# Changing a nanobody's interface with a Clostridium S1 domain protein

The target was an S1 RNA-binding domain-containing protein from Clostridium.

Target sequence: MRAKEYFTKGKEVEGILKVFYPQGVIIELENKTIAIADYEECARNSEAKNLYPNHLVSAKVKDYDEKNMWIILEDAKVQL

Starting nanobody, numbered sequentially along the chain: QWQLVESGGGLVQAGGSLRLSCTASGFTLRNLIVGWYRQTAGNEREWVAFINSDGRTYYADSVKGRFTISRDNAKNTVYLQMNSLKPEDTAVYYCAAYELRGYLLYEYWGQGTPVTVSS

The predicted pose of the binder on its target:
Amino acid sequence: MRAKEYFTKGKEVEGILKVFYPQGVIIELENKTIAIADYEECARNSEAKNLYPNHLVSAKVKDYDEKNMWIILEDAKVQL
Amino acid sequence: QWQLVESGGGLVQAGGSLRLSCTASGFTLRNLIVGWYRQTAGNEREWVAFINSDGRTYYADSVKGRFTISRDNAKNTVYLQMNSLKPEDTAVYYCAAYELRGYLLYEYWGQGTPVTVSS
Repeated sequence: MRAKEYFTKGKEVEGILKVFYPQGVIIELENKTIAIADYEECARNSEAKNLYPNHLVSAKVKDYDEKNMWIILEDAKVQL
Repeated sequence: QWQLVESGGGLVQAGGSLRLSCTASGFTLRNLIVGWYRQTAGNEREWVAFINSDGRTYYADSVKGRFTISRDNAKNTVYLQMNSLKPEDTAVYYCAAYELRGYLLYEYWGQGTPVTVSS
């Protein structure tokens, strides 16, 4: 099953924060699927001290980037 | 074939400074995200800092204001300047580089350089 077929728009997901990319925050979902969330949105939804690698993030699938082949997330928030 | 090699660790008194280097061979650090982690025995690796390909930097709260990460692409090297060192900064420091190739995140890790801060 392809990532875009499993991670459909509106699906609620959880993942692990990996790194800070220039375009946003890289979140690793299940099956090592790569997703990206907006840094400023994630920071607004979370306490800033909690934006650390290996922290759990909850979010909703917004779209799929066909060019980069990654999932785009919205409403991303670090969960403790 | 590829390597990340950390250097610059050692023994230093509290309040002192050290500069760590992370040099890549066999691949280019330009355009990669590079970071530093540290680890004490029996504990998980703790994130310290990242530098993005665009030069933006991020720091753990415990080192903010004391440590500075920087990049020299001509030397294929990333640095961690550690000032105002404290005994709790004692750890093995690891360099990591991250590369997105399509939908996969590749991670490169060094072997670590030990830092000891004595009181």

Every structure and effect on binding described here was computed, not measured.

## Step 1: Phe50Met, Arg56Leu and Tyr103Val

Making Phe50Met, Arg56Leu and Tyr103Val in the starting nanobody was predicted to be very harmful. Phe50 in CDR2 had rested against the target's Val19, Phe20 and Pro53, and Tyr103 in CDR3 against its Met69, while Arg56 had no lasting contact. The variant could not be placed reliably, perhaps because two rings covering hydrophobic surface were lost at once.

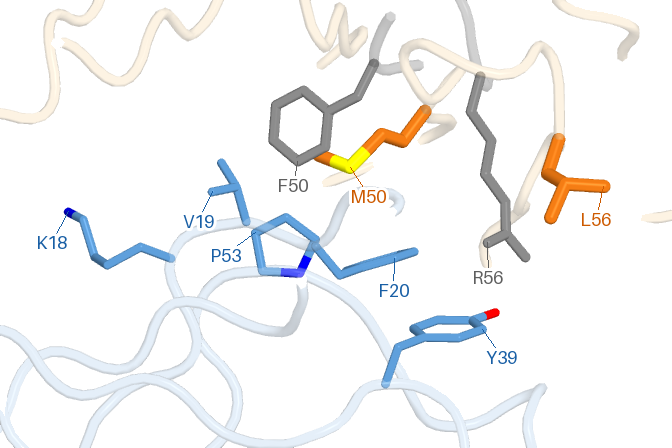
Phe50Met and Arg56Leu with target Val19, Phe20 and Pro53, showing old side chains in gray, new ones in orange and target residues in blue. Dashes in these pictures mark polar contacts in a single prediction; the text goes by what most predictions agree on, which may be fewer bonds.

## Step 2: Phe50Asn and Leu105Tyr

Phe50Asn with Leu105Tyr was also predicted to be strongly harmful, and gave no dependable model of the complex. Asparagine is small and polar, probably a poor match for the patch under Phe50. Tyrosine added bulk where Leu105 had lain against target Lys18 and Ile34.

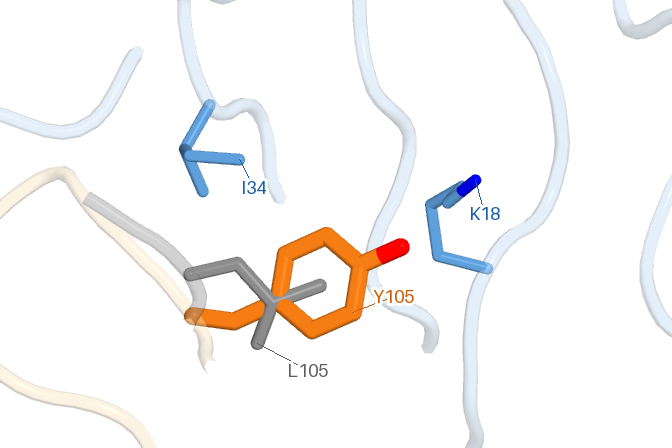
Leu105Tyr beside target Lys18 and Ile34.

## Step 3: Asp54Ala, Tyr98His and Tyr103Asn

Together, Asp54Ala, Tyr98His and Tyr103Asn were predicted to be helpful, making this the best design so far. Ala54 gave up the aspartate's contact with target Pro22, His98 kept the contact with target Val19, and Asn103 only grazed target Lys32, Ile34 and Met69.

In the nanobody's framework, Asp61 gained hydrogen bonds to target Asn50 and Tyr52, and Lys64 gained one to that same asparagine. These bonds may have contributed, as may removing a charge beside a nonpolar proline, but no single change could be credited.

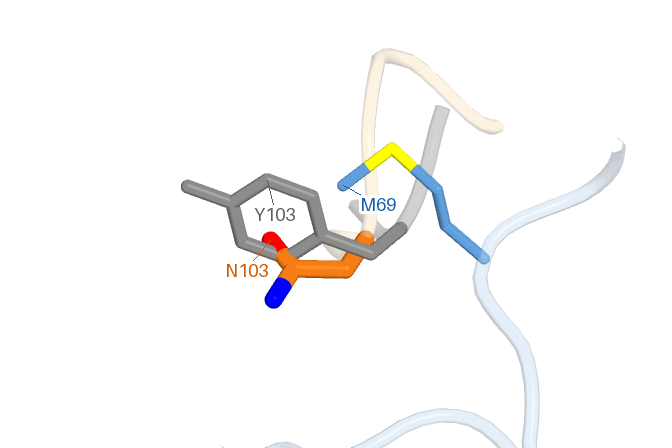
Tyr103Asn beside target Met69.

## Step 4: Phe50His, Tyr58Ile and Tyr59Phe

Adding Phe50His, Tyr58Ile and Tyr59Phe to the step 3 design was predicted to be very harmful. His50 still met target Val19 and Pro53, but both it and the binder's Trp47 lost target Phe20, which Ile58 still touched. Phe59 lost a faint contact with target Asn50, and the binder's Asp61 lost its two new hydrogen bonds. A few new CDR3 contacts apparently could not make up for the thinner cover around the target's phenylalanine.

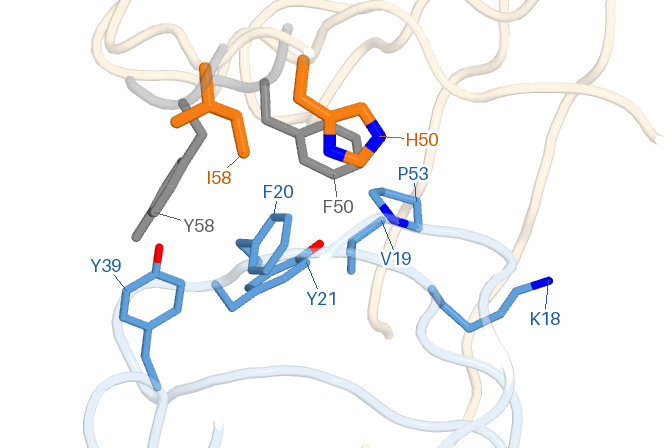
Phe50His and Tyr58Ile with target Val19, Phe20, Tyr39 and Pro53.

## Step 5: Leu100Val and Leu105Asp

The prediction for Leu100Val with Leu105Asp was strongly harmful, with no trustworthy binding mode. Leu100 had nestled against target Tyr21, Ile34 and Trp70, and Leu105 against target Lys18 and Val19. Valine has less reach than leucine, and aspartate may have been costly to bury even near a lysine.

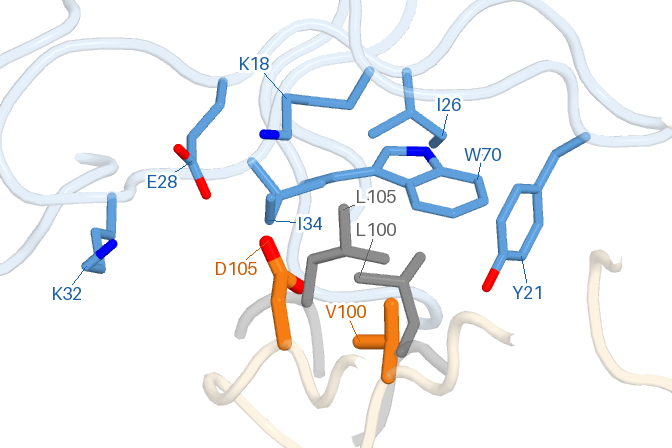
Leu100Val and Leu105Asp laid onto the earlier design's pose, with target Lys18, Tyr21, Ile34 and Trp70.

## Step 6: Tyr58Pro, Tyr59Phe and Glu99Asp

Tyr58Pro, Tyr59Phe and Glu99Asp were predicted to be very harmful as a set. Pro58 still touched target Phe20, but positions 59 and 99 lost light contacts with target Asn50 and Tyr21, respectively. Although CDR3 gained some packing, the framework hydrogen bonds from step 3 disappeared. Proline may have distorted the strand leading to Asp61 and Lys64.

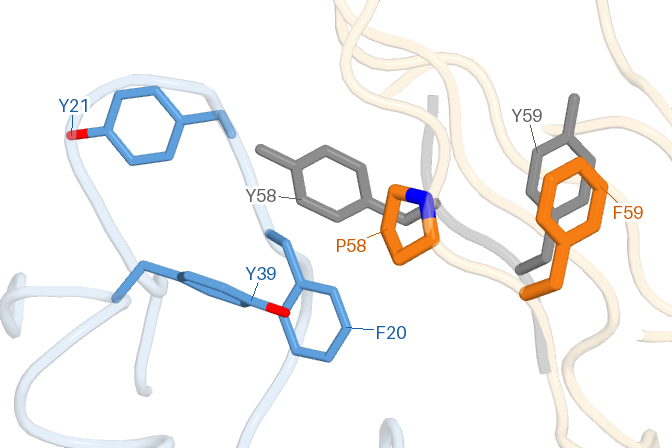
Tyr58Pro and Tyr59Phe with target Phe20, Tyr21 and Tyr39.

## Step 7: Tyr58Asn and Leu100Phe

Pairing Tyr58Asn with Leu100Phe was predicted to be highly harmful and left the nanobody's placement uncertain. Asparagine removed the ring that had lain on target Phe20. Phenylalanine kept position 100 hydrophobic, but its rigid ring may have fitted poorly among target Tyr21, Ile34 and Trp70.

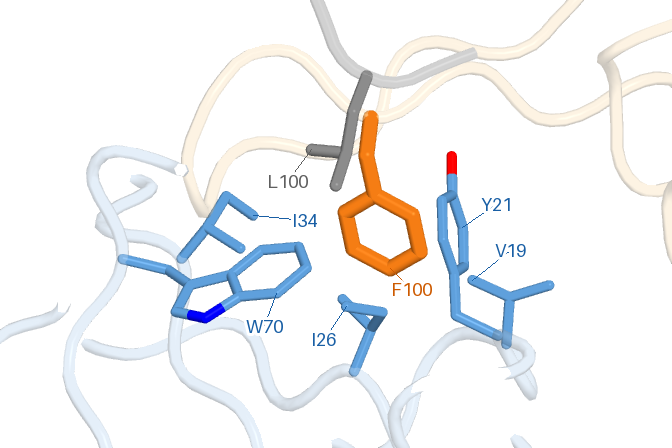
Leu100Phe laid onto the earlier design's pose, with target Tyr21, Ile26, Ile34 and Trp70.

## Step 8: Ile33Trp and Tyr58Asn

Ile33Trp plus Tyr58Asn was likewise predicted to be very harmful, yielding no reliable complex. Ile33 in CDR1 had sat against target Val19 and Tyr21, where tryptophan may have been too large. Losing the Tyr58 ring could also have explained the result.

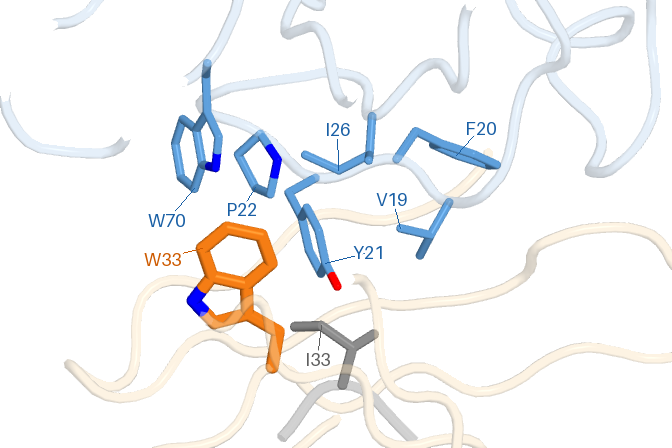
Ile33Trp with target Val19, Phe20, Tyr21 and Pro22.

## Step 9: Ser53Ala and Asn103Met

A strongly harmful effect was predicted for Ser53Ala with Asn103Met, and no clear binding mode emerged. Ser53 had only brushed target Pro22, and Asn103 had been just as loosely engaged with target Lys32, Ile34 and Met69. Such slight contacts did not explain so large a setback.

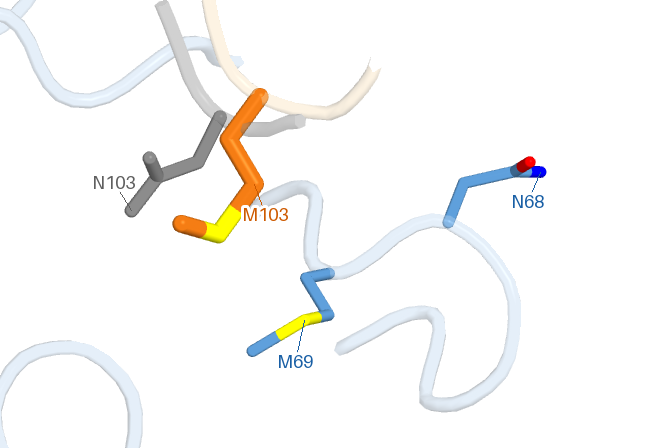
Asn103Met beside target Asn68 and Met69.

## Step 10: Tyr58Glu and Glu99Val

Tyr58Glu and Glu99Val were predicted to be very harmful together, again without a dependable placement. Glutamate put a charge where an aromatic ring had covered target Phe20, a plausible mismatch. Glu99 had hardly reached target Tyr21, though replacing it could have altered the shape of CDR3.

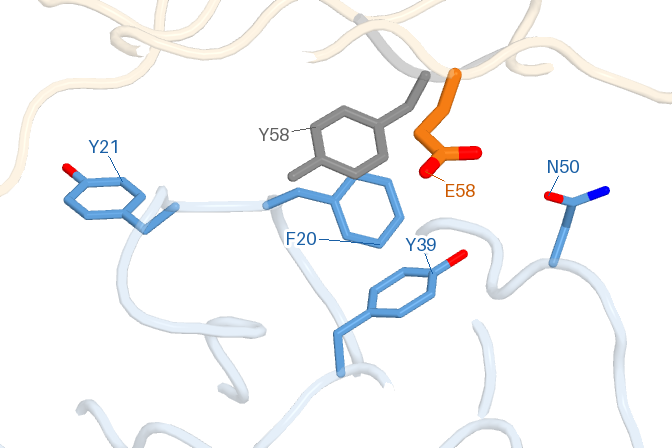
Tyr58Glu with target Phe20, Tyr39 and Asn50.

## Step 11: Arg56Glu and Leu105Asp

Introducing Arg56Glu and Leu105Asp was predicted to be highly harmful, and the complex could not be modelled with confidence. Arg56 had been in faint contact with target Glu40, so reversing its charge may have caused repulsion. Aspartate also removed the hydrophobic side chain that had met target Lys18 and Val19.

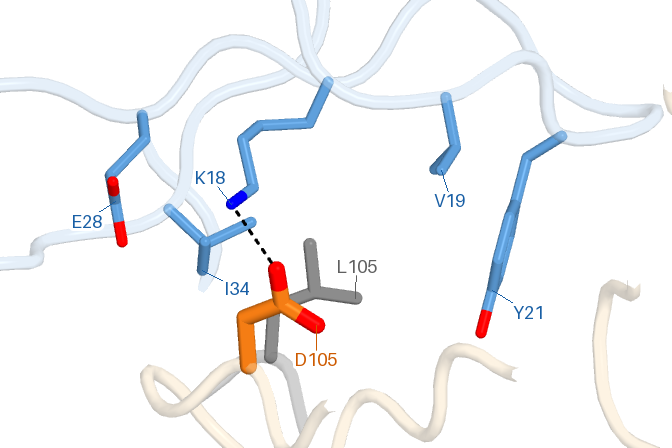
Leu105Asp with target Lys18, Val19, Glu28 and Ile34.

## Step 12: Ile33Val and Asn103Tyr

Ile33Val with Asn103Tyr was predicted to be helpful, and this variant replaced that of step 3 as the best design so far. The smaller Val33 kept the contacts with target Val19 and Tyr21, while the restored Tyr103 settled against target Met69. The binder's His98 also gained a backbone hydrogen bond to target Tyr21. Valine may have allowed a closer approach, but its effect could not be separated from the tyrosine's.

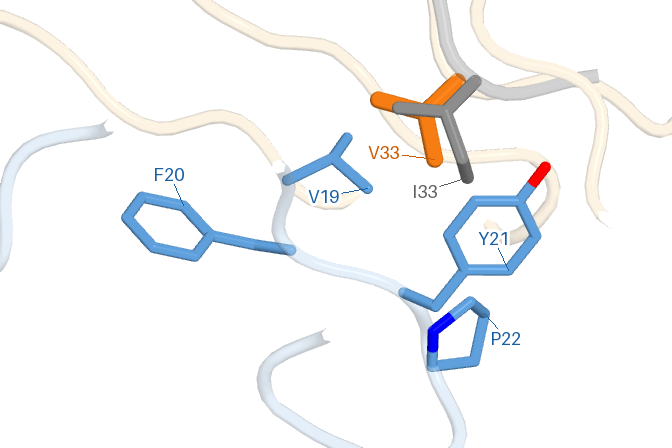
Ile33Val with target Val19, Phe20, Tyr21 and Pro22.

## Step 13: Tyr58Asn, His98Tyr and Leu105Ile

On that new background, Tyr58Asn, His98Tyr and Leu105Ile were predicted to be very harmful, with no credible placement. Tyr58 had contacted target Phe20 and Tyr39, His98 target Val19 and Tyr21, and Leu105 target Lys18 and Val19. Losing the ring at 58 was a likely cause given steps 7 and 8, though it came with other changes each time.

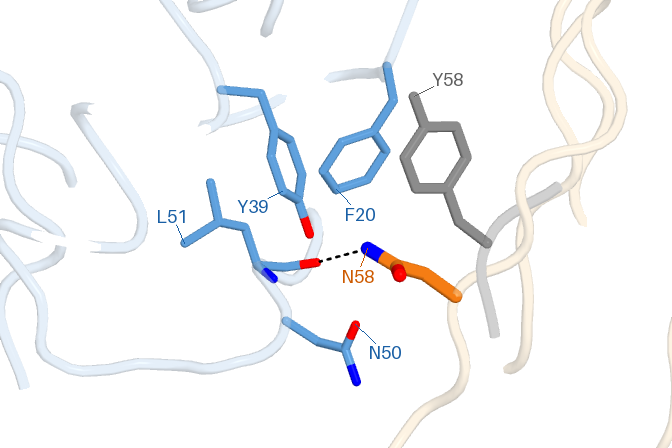
Tyr58Asn with target Phe20, Tyr39, Asn50 and Leu51.

## Step 14: Asn31Tyr, His98Met and Leu100Trp

The combination of Asn31Tyr, His98Met and Leu100Trp was predicted to be strongly harmful. Tyr31 lost a marginal contact with target Tyr21. Met98 lay against target Lys18 and Val19, and Trp100 kept the leucine's packing partners, but both positions lost their backbone hydrogen bonds to target Tyr21.

The nanobody shifted, possibly to accommodate tryptophan. Its Phe50 and Tyr103 gained contacts, while its Asn52 left target Pro22 and its Tyr58 left target Tyr39.

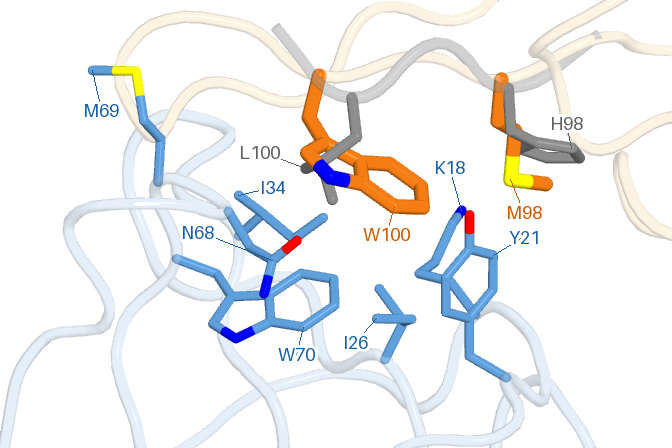
Leu100Trp and His98Met with target Lys18, Tyr21, Ile34 and Trp70, the old binder laid onto the new pose.

## Step 15: His98Tyr and Leu100Ile

His98Tyr and Leu100Ile were predicted to be helpful, and both were carried into the best design so far. Tyr98 still met target Val19, Ile100 still met target Tyr21, Ile26, Ile34 and Trp70, and both kept their backbone hydrogen bonds to that tyrosine. The binder's Leu105 traded target Val19 for Ile34. These nearly identical contacts did not explain the gain, although a subtly better shape match was possible.

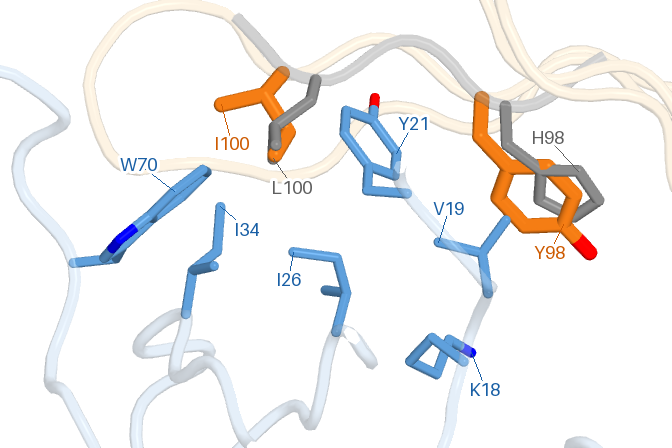
Leu100Ile and His98Tyr with target Val19, Tyr21, Ile26, Ile34 and Trp70.

## Step 16: Phe50Trp, Ala54Tyr and Leu105Tyr

Relative to step 15, Phe50Trp, Ala54Tyr and Leu105Tyr were predicted to be very harmful, leaving the binding mode unresolved. Phe50 had covered target Val19, Phe20 and Pro53, Ala54 had skimmed target Pro22, and Leu105 had met target Lys18 and Ile34. Enlarging all three may have crowded the interface.

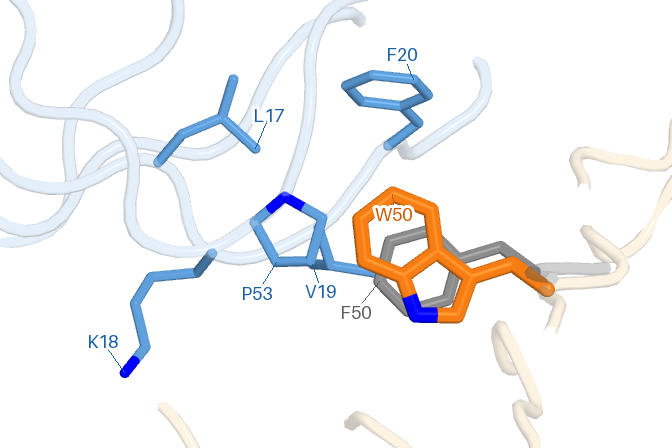
Phe50Trp with target Val19, Phe20 and Pro53.

## Step 17: Phe50Trp and Leu104Thr

Phe50Trp with Leu104Thr was predicted to be highly harmful too. Trp50 kept the phenylalanine's partners and added target Lys18, while Thr104, like the leucine, only grazed target Lys32 and Ile34. The binder's Tyr103 gained backbone hydrogen bonds, but Trp47 lost target Phe20, Tyr58 lost target Tyr39, and Lys64 lost its bond to target Asn50. The larger ring may have gained contact at its neighbours' expense.

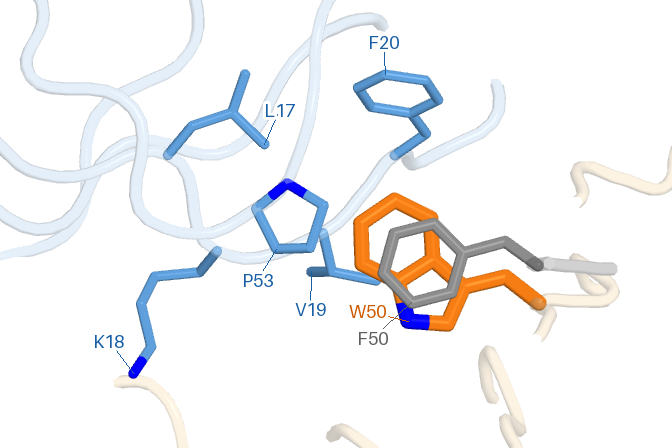
Phe50Trp with target Lys18, Val19, Phe20 and Pro53.

## Step 18: Asn52Gln, Gly102Phe and Glu107Asp

Asn52Gln, Gly102Phe and Glu107Asp were predicted to be harmless but essentially neutral, so they were not kept. Gln52 stayed on target Pro22 and added hydrogen bonds to the backbone of target Phe20 and Tyr21. The shorter Asp107 lost the salt bridge to target Lys18, and Phe102 lost glycine's faint contacts with target Asn68 and Met69. The binder's Ile100 also lost its bond to target Tyr21 and its contact with target Ile26. Gains and losses may have cancelled.

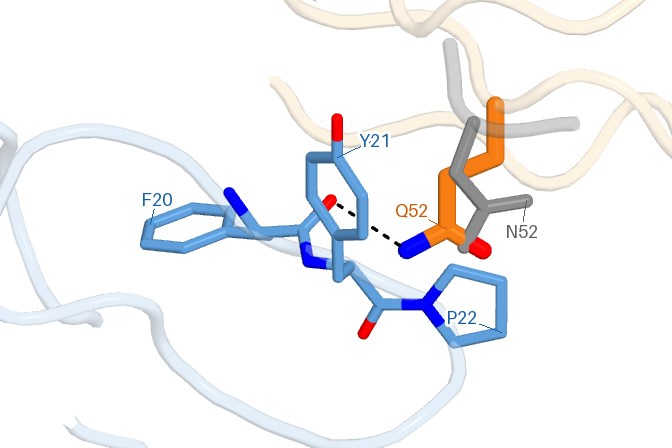
Asn52Gln with target Phe20, Tyr21 and Pro22.

## The resulting design and what this target wants

The best design overall came from step 15 and was predicted to be far better than the start. Positions 98 and 103 had returned to tyrosine, leaving Ile33Val, Asp54Ala and Leu100Ile as the net changes.

Final sequence: QWQLVESGGGLVQAGGSLRLSCTASGFTLRNLVVGWYRQTAGNEREWVAFINSAGRTYYADSVKGRFTISRDNAKNTVYLQMNSLKPEDTAVYYCAAYEIRGYLLYEYWGQGTPVTVSS

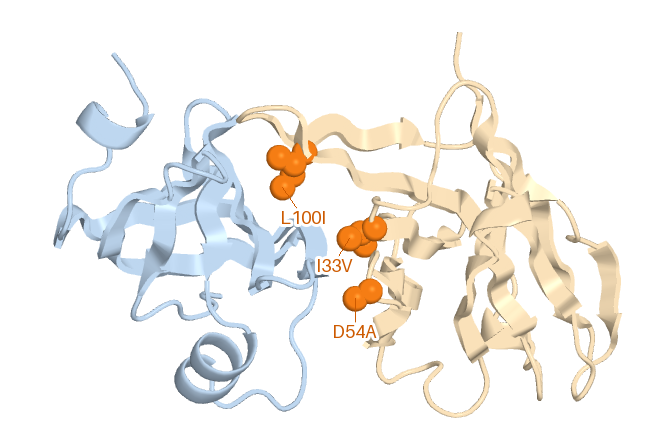
The final complex, with the target in pale blue, the binder in pale orange and side chains that differ from the start as orange spheres.

The predictions favored aromatic cover for target Phe20 and its surroundings, supplied by the binder's Trp47, Phe50 and Tyr58. Around target Val19, Tyr21 and Ile34, they favored modest aliphatic side chains, namely Val33, Ile100 and Leu105, alongside a ring at 98. Polar contacts completed the modelled interface: backbone hydrogen bonds from positions 98 and 100 to target Tyr21, bonds from Asp61 and Lys64 to the target loop containing Asn50, and a salt bridge from Glu107 to target Lys18.

The predictions disfavored every variant that replaced the binder's Phe50, Tyr58 or Leu105, as well as those with tryptophan at 33 or with valine or an aromatic residue at 100. Because changes always came in groups, these were patterns rather than isolated effects. Overall, the predictions favored keeping the aromatic core and making small adjustments of shape around it, without adding bulk or charge against the target's hydrophobic surface.